# Binding a helical face of RecX

The binder covers a mostly helical surface of RecX, a regulatory protein from an Actinomycetota bacterium. Arginines lie at one end, a largely nonpolar stretch crosses the middle, and a methionine and polar side chains occupy the far end. The binder, a 74-residue miniprotein, lays its second helix along this surface.

Target sequence: MTGADDQRSDPREVGRLIALRQLEVKPRTEGELYDTLCERGIPAEVAQGIIERFVEVGLLDDRMYARMWVESRIRSRGLGLSTLRQELRAHKIPDDIIAEALSEIDADDSRQAAVAAVRGRVARCDLPLSLRDQRRLLGFLMRRGHGYEAARTILDAAVEQVAEGVSS

Starting binder: MSEEEILKKANITPEEFDVLAKIQASMAVMLMKAMTDMSPEEEAEAYEALYQALKELFLAEYAEASEDDDDDDD

Structure prediction before any mutation:
């Protein structure tokens, strides 16, 4: 009978180990890690204490996570606000932190990323775009989270770029 | 001052510090991948380089903050 046996069964130490292992794989949000700890059988109060410590030392930072996610997804996929909001909610970030991260988006940068995301599809079309192609490409942009007016503006800009690229 | 002494004064365990550097390296690589195509080998190389560089950066920052505390104790 040793203190080692007590420490091995201590839910605080077990939960801390689980949490560190999860973060070694990839960054996580407070909500994601909390849910993982609870799913692994860690008592809620113990899980909450682990989350609080990890926030204190910087292992968890939902604001930084949201900012990184938004920047990465805009750059790589050209996503619009509604899809970014949905993705951040799926990562269990509180709505006020989501709103803050979305408010920081540079509108010109976001538009240019969305134009880049659709430009290859436009280049595969005959110009001027048929009604069928316009509907399909607008649908593509709207599924990526852009409102109709924004999607129209983005598409028009992409068409203009493709037409200029042929003449240059 | 040794790494162990720096971390102790910053109230951070060696395990927490190691994982913190890994998280920051992972985030940096995610942003790099959003800006350019990277093979899995390039990702692993960038991750390792960033992990090592970030550990050195964090230790320097912690040591600087610790020196301010020591000066204040005078």
């Amino acid at each position: 009978m040793t203190g080692a046996d007590d420490q091995r069964s201590d839910p605080r130490e077990v939960g801390r180990l689980i949490a560190l292992r999860q973060l070694e794989v990839k960054p996580r949000t407070e909500g994601e890690l909390y849910d993982t700890l609870c799913e692994r059988g860690i008592p809620a109060e113990v899980a909450q204490g682990i989350i609080e410590r990890f926030v204190e030392v910087g292992l968890l930072d939902d604001r930084m996570y949201a900012r990184m996610w938004v920047e990465s997804r805009i750059r790589s996929r050209g996503l619009g606000l509604s899809t970014l909001r949905q993705e951040l909610r799926a990562h269990k970030i509180p709505d006020d932190i989501i709103a803050e991260a979305l408010s920081e988006i540079d509108a010109d940068d976001s538009r240019q990323a969305a134009v880049a995301a659709v430009r290859g599809r436009v280049a595969r079309c005959d110009l001027p775009l048929s009604l069928r192609d316009q509907r399909r490409l607008l649908g593509f942009l709207m599924r990526r989270g852009h409102g109709y007016e924004a999607a129209r503006t983005i598409l028009d800009a992409a068409v203009e770029q493709v037409a200029e690229g042929v003449s240059s | 001052m040794s790494e162990e002494e720096i971390l102790k004064k910053a109230n951070i365990t060696p395990e927490e510090f190691d994982v913190l550097a890994k998280i920051q390296a992972s985030m940096a690589v995610m942003l790099m991948k959003a800006m350019t195509d990277m093979s899995p080998e390039e990702e692993a190389e960038a991750y390792e380089a960033l992990y090592q560089a970030l550990k050195e950066l964090f230790l320097a920052e912690y040591a600087e903050a610790s020196e301010d505390d020591d000066d204040d104790d005078d």

All structures and binding effects here are computed, not measured. Each mutant is built from the current lead, the best design so far, and compared with it. Substitutions are always in the binder, and the residues they contact belong to the target.

## Along the second helix

Problem: A mutant has aspartate in place of Glu16, isoleucine in place of Gln24 and tyrosine in place of Leu31. Glu16 forms salt bridges with target Arg16 and Arg53, Gln24 touches Met64, and Leu31 meets Met68, Glu71 and Ser72. How would the predicted interaction change?

Solution: It would weaken greatly, with no reliable placement of the binder. Aspartate may fall short of the arginines, or tyrosine may crowd its site.

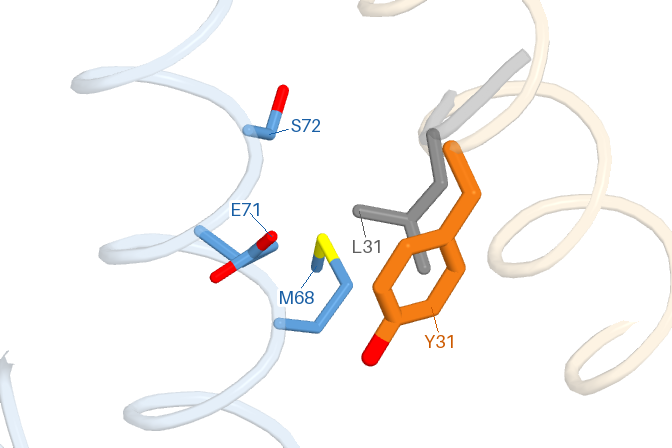
Tyrosine in place of Leu31, overlaid on the earlier pose near target Met68, Glu71 and Ser72, with the old side chain gray, the new orange and the target blue. In every panel, a dashed line is a polar contact in that particular model; the text follows the consensus of the predictions, so the two can differ.

Problem: Ile12 grazes target Arg53 and Val57, Leu20 touches Leu59, and Ala34 meets Ser72. Is a mutant with phenylalanine, isoleucine and methionine in their respective places a predicted downgrade?

Solution: Yes, a large one. No dependable pose emerges, so contacts cannot explain it, though methionine may be too long for alanine's space.

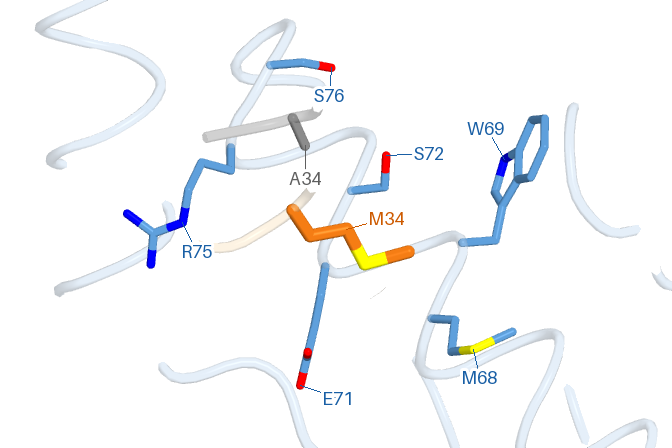
Methionine in place of Ala34, near target Met68, Glu71, Ser72 and Arg75.

Problem: Take glutamate in place of Lys8, histidine in place of Ser26 and valine in place of Ser66. Only Ser26 has a steady contact, with target Pro27. Is predicted binding stronger or weaker?

Solution: Neither; it is about on par, and the starting design remains the lead. Histidine keeps the Pro27 contact and the other two stay off the interface, while binder Leu20 loses Leu59.

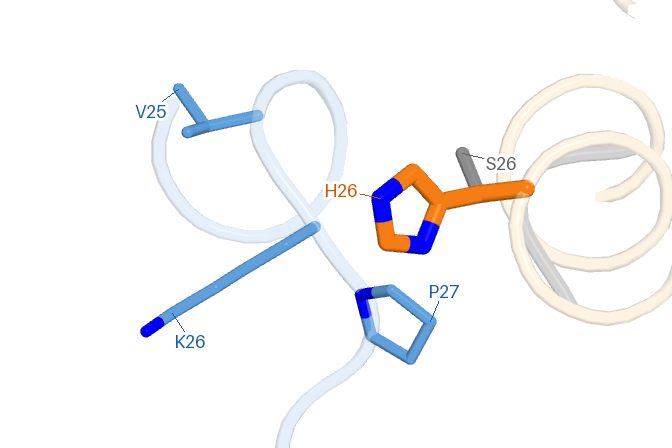
Histidine in place of Ser26, beside target Val25, Lys26 and Pro27.

Problem: A mutant carries lysine in place of Leu20 and arginine in place of both Gln24 and Met35. Leu20 touches target Leu59, Gln24 touches Met64, and Met35 has no steady partner. Would it be expected to bind better or worse?

Solution: Better, and all three substitutions carry forward in the new lead. Lys20 hydrogen-bonds to the Val57 backbone, Arg24 keeps Met64, and Arg35 forms a salt bridge with Glu71, despite lying against positively charged Arg75. The new polar bonds plausibly supply the gain.

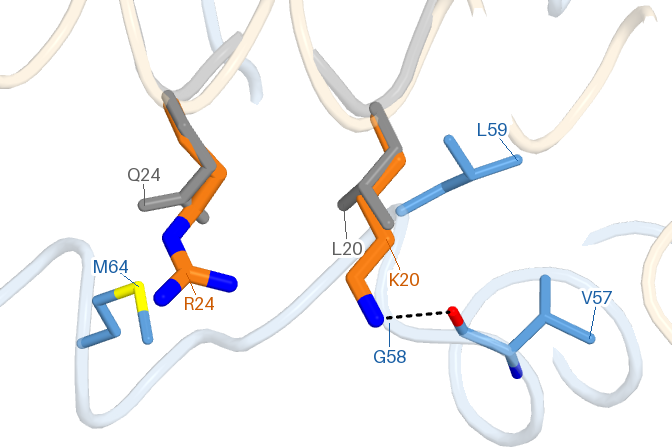
Lysine in place of Leu20 and arginine in place of Gln24, near target Val57, Gly58, Leu59 and Met64.

## The binder's loop and the middle of the interface

Problem: Thr13 hydrogen-bonds to target Arg16, Glu15 touches target Leu20, and Ser26 touches Pro27. How would tryptophan, glutamine and tyrosine in their respective places change the predicted interaction?

Solution: It would weaken sharply, leaving no trustworthy pose. Losing a hydroxyl and a negative charge near Arg16 could be responsible, as could the two bulky rings.

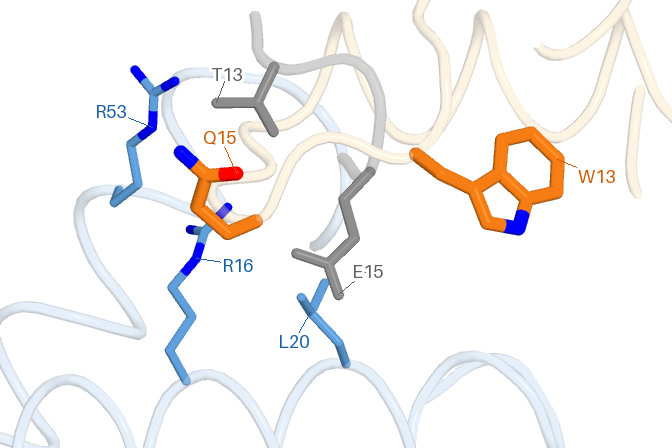
Tryptophan in place of Thr13 and glutamine in place of Glu15, overlaid on the earlier pose near target Arg16, Leu20 and Arg53.

Problem: Consider aspartate in place of Asn11, glutamine in place of Arg24 and glutamate in place of Leu31. Asn11 bonds through its backbone to target Arg53, Arg24 touches Met64, and Leu31 meets Met68, Glu71 and Ser72. Should this count as a predicted downgrade?

Solution: Yes. Asp11 adds a salt bridge to Arg53 but sits near negative Glu56, and Gln24 keeps Met64. Glu31 trades leucine's packing for a like charge beside Glu71, a likely cost.

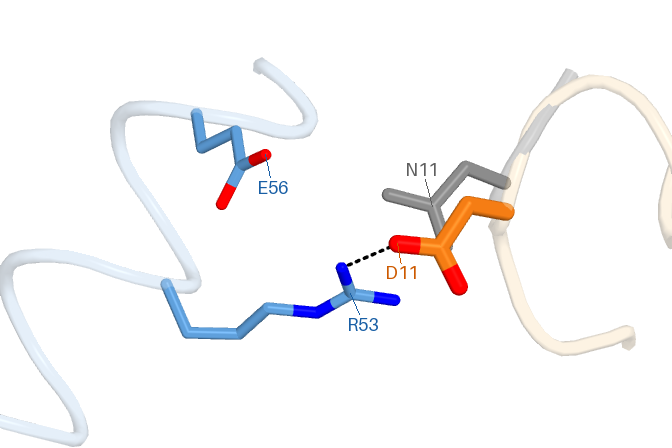
Aspartate in place of Asn11, near target Arg53 and Glu56.

Problem: A mutant has lysine in place of both Glu3 and Ala49, which lack steady contacts, and glutamine in place of Arg24, which touches target Met64. Is it a stronger or weaker predicted binder?

Solution: Neither, and the lead stands. The lysines find no partner and Gln24 only brushes Met64, suggesting that Arg24 is dispensable.

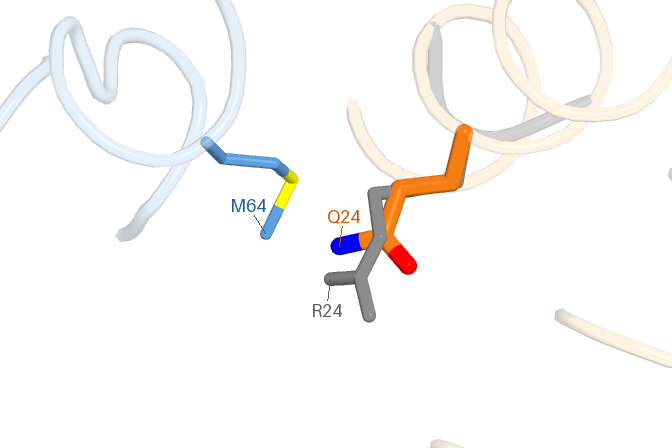
Glutamine in place of Arg24, beside target Met64.

Problem: Lys20 bonds to the target's Val57 backbone, Arg24 touches Met64, and Met30 touches Met68. With leucine in place of Lys20 and glutamine in place of the other two, would modelled binding be better or worse?

Solution: Far worse. Leu20 rests against Gly58 and Leu59, Gln24 bonds to the Gly58 backbone, and Gln30 still meets Met68. The Val57 bond disappears, as does binder Thr13's bond to Arg16. Since Gln24 was tolerated before, the changes at 20 and 30 are likelier causes.

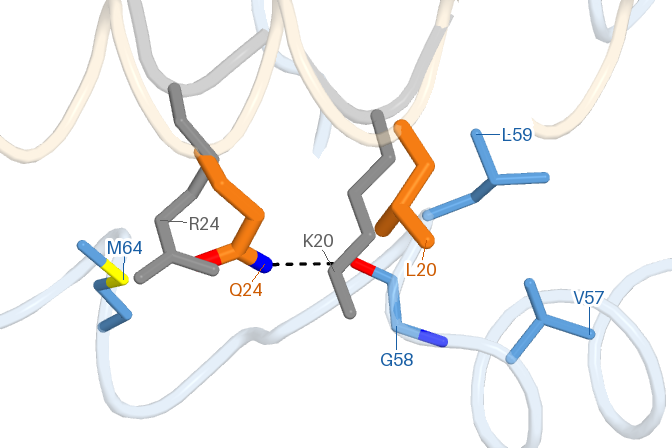
Leucine in place of Lys20 and glutamine in place of Arg24, near target Val57, Gly58, Leu59 and Met64.

## The two ends of the helix

Problem: Glu15 touches target Leu20, Glu16 pairs with Arg16 and Arg53, and Leu31 meets Met68, Glu71 and Ser72. How would aspartate, serine and valine in their respective places alter the predicted interaction?

Solution: It would weaken greatly, with no convincing pose. Every side chain shortens, and serine cannot form salt bridges, so both ends may lose their hold.

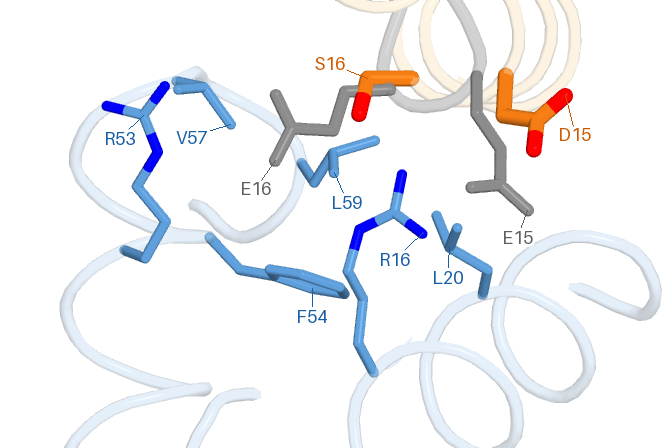
Aspartate in place of Glu15 and serine in place of Glu16, near target Arg16, Leu20, Arg53 and Leu59.

Problem: Take histidine in place of Asn11, asparagine in place of Leu31 and serine in place of Ala34. Asn11 bonds to target Arg53, Leu31 meets Met68, Glu71 and Ser72, and Ala34 touches Ser72. Is this a predicted step down?

Solution: Yes. His11 keeps the backbone bond and Ser34 keeps Ser72, but binder Ile12 loses Val57. Asn31 hydrogen-bonds to Glu71, which probably does not repay the lost nonpolar packing.

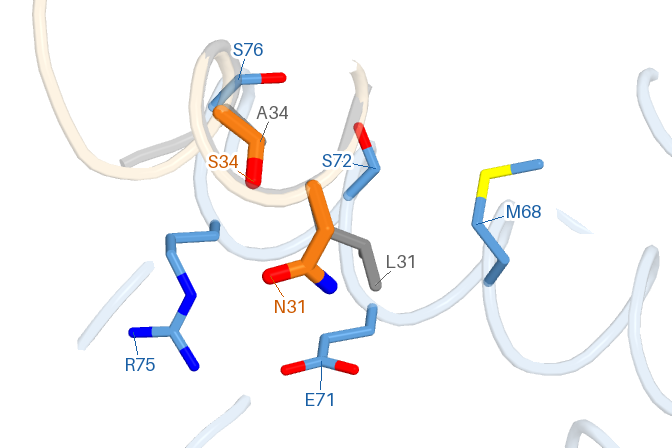
Asparagine in place of Leu31 and serine in place of Ala34, near target Met68, Glu71 and Ser72.

## The nonpolar stretch and its borders

Problem: A mutant has valine in place of Ile23, proline in place of Met30 and glutamate in place of Asp68. Ile23 touches target Leu23, Pro27 and Leu59, Met30 touches Met68, and Asp68 has no steady partner. Is predicted binding stronger or weaker?

Solution: Weaker. Val23 loses Leu59, Pro30 merely grazes Ser72, and Glu68 stays uninvolved. Proline disrupts helices, which may explain why binder Ala34 also leaves Ser72.

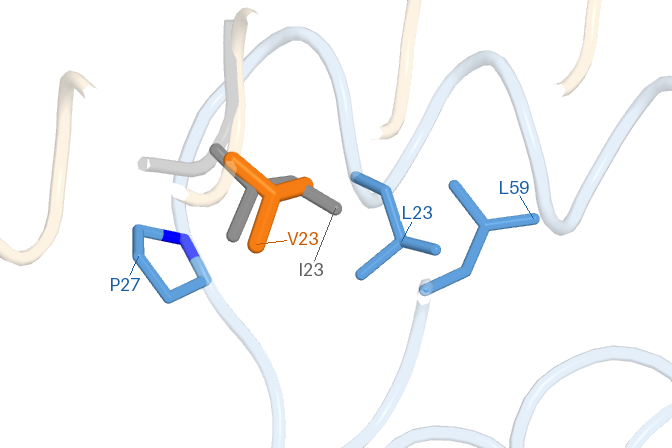
Valine in place of Ile23, near target Leu23, Pro27 and Leu59.

Problem: Ile12 touches target Val57, Lys22 pairs with target Glu24, and Leu31 meets Met68, Glu71 and Ser72. With valine, asparagine and glutamate in their respective places, would the mutant be expected to bind better or worse?

Solution: Worse. Val12 only skims Arg53, Asn22 loses the salt bridge, and Glu31 touches Met68 but again faces the like charge of Glu71. Any of these could contribute.

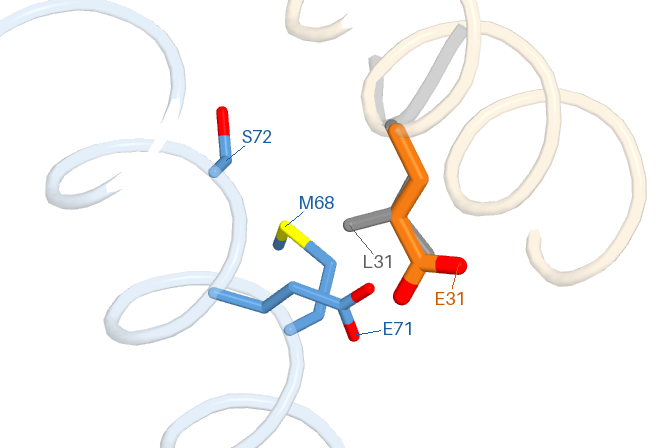
Glutamate in place of Leu31, near target Met68, Glu71 and Ser72.

Problem: Consider glutamine in place of Thr13, leucine in place of Ala34 and valine in place of Arg35. Thr13 bonds to target Arg16, Ala34 touches Ser72, and Arg35 pairs with Glu71. How would the modelled interaction change?

Solution: It would weaken greatly. Gln13 and Val35 lose those bonds, Leu34 still meets Ser72, and the binder shifts, breaking Lys22's salt bridge to target Glu24. Leucine's bulk may help displace the helix.

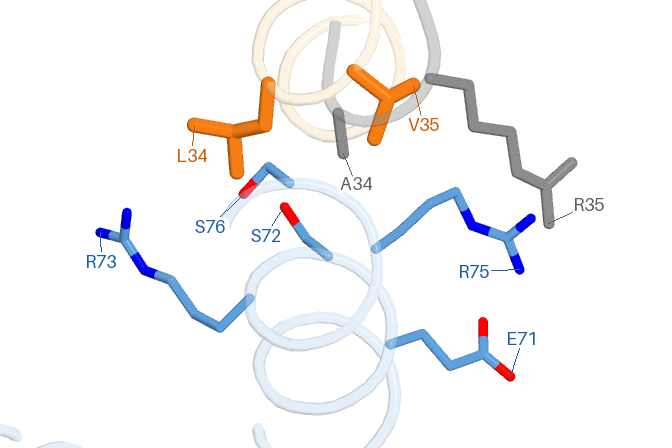
Leucine in place of Ala34 and valine in place of Arg35, near target Glu71, Ser72 and Arg75.

Problem: A mutant has leucine in place of Val19, glutamate in place of Arg24 and phenylalanine in place of Leu31. Val19 nestles among target Leu20, Leu23, Glu24 and Leu59, Arg24 touches Met64, and Leu31 meets Met68, Glu71 and Ser72. Is it a predicted downgrade?

Solution: Yes. Leu19 keeps valine's partners, but the new glutamate hardly reaches Met64 and Phe31 loses Ser72. Binder Lys22 and Ser26 also lose their contacts, perhaps because larger side chains lift the helix.

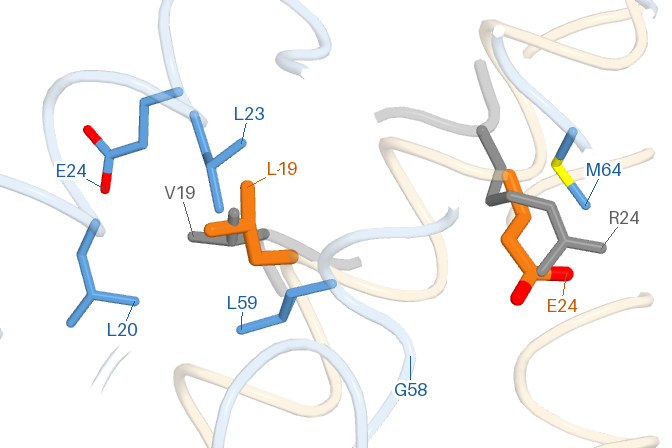
Leucine in place of Val19 and glutamate in place of Arg24, near target Leu20, Leu23, Leu59 and Met64.

Problem: Ile12 touches target Val57, Glu15 touches target Leu20, and Lys20 bonds to the Val57 backbone. With phenylalanine, lysine and asparagine in their respective places, is predicted binding stronger or weaker?

Solution: Much weaker. Phe12 keeps Val57 and Lys15 pairs with target Glu24, but Asn20 loses the backbone bond. Binder Glu16 also loses Arg16, possibly because the charge reversal next door disturbs it.

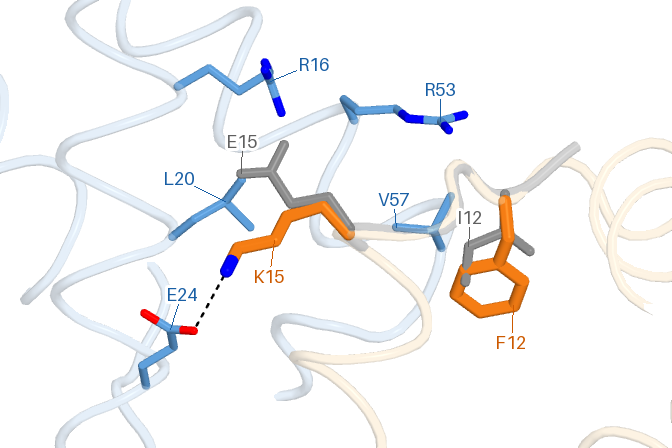
Phenylalanine in place of Ile12 and lysine in place of Glu15, near target Arg16, Leu20, Glu24 and Val57.

Problem: Take valine in place of Ile23, histidine in place of Ser26 and isoleucine in place of Met30. Ile23 touches target Leu23, Pro27 and Leu59, Ser26 touches Pro27, and Met30 touches Met68. Would modelled binding be better or worse?

Solution: Better, and all three substitutions are kept. Val23 gives up Leu59, but His26 bonds to the target's Glu24 backbone and lies along Val25, Lys26 and Pro27, while Ile30 spans Pro27 and Met68. His26 brought no gain in an earlier mutant, so the benefit may depend on its neighbours.

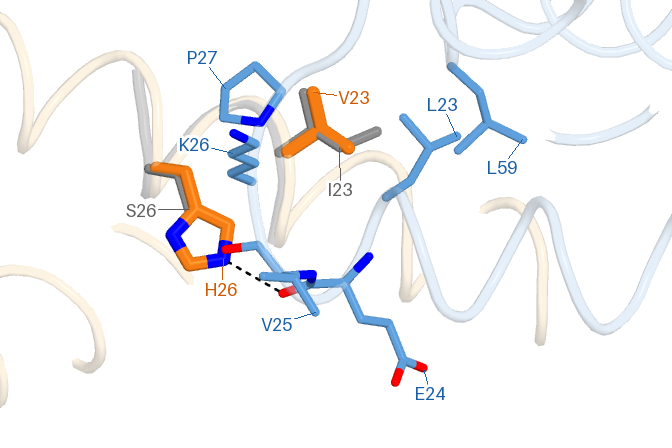
Histidine in place of Ser26 and valine in place of Ile23, near target Leu23, Glu24, Pro27 and Leu59.

## What the surface asks of a binder

That last mutant is the best design overall, with a confidently predicted interface. It differs from the start at Lys20, Val23, Arg24, His26, Ile30 and Arg35.

Final binder: MSEEEILKKANITPEEFDVKAKVRAHMAVILMKARTDMSPEEEAEAYEALYQALKELFLAEYAEASEDDDDDDD

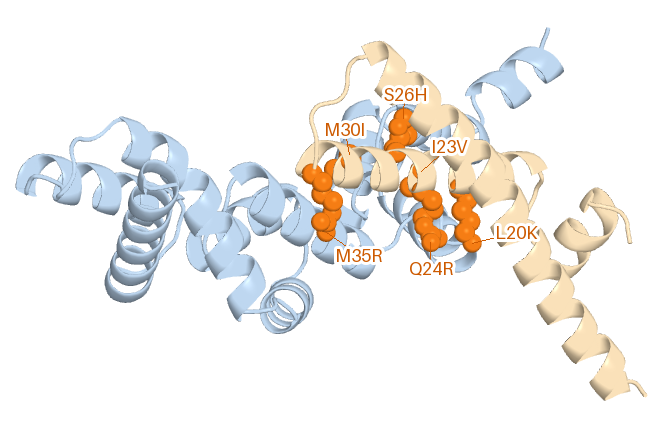
The final complex, with the target pale blue, the binder pale orange and side chains that differ from the start as orange spheres.

Because substitutions come in groups, preferences at single positions are inferences. Facing the target's Arg16 and Arg53, the predictions favor glutamates at binder positions 15 and 16, with Thr13 as a hydrogen-bond partner. In the middle, they favor nonpolar Val19, Val23, Met27 and Ile30 across the target's leucines, Pro27 and methionines. Along the borders, binder Lys20 and His26 reach the target's backbone, and Lys22 pairs with target Glu24.

At the far end, the predictions favor binder Leu31 against Met68 and a small Ala34 against Ser72; every mutant replacing either fares worse. Binder Arg35 is less certain, since its salt bridge to Glu71 is absent from the final model. The changes to avoid are shortening Glu16, putting proline in the helix, placing a negative charge beside the target's Glu71, and adding bulk at binder positions 31 and 34.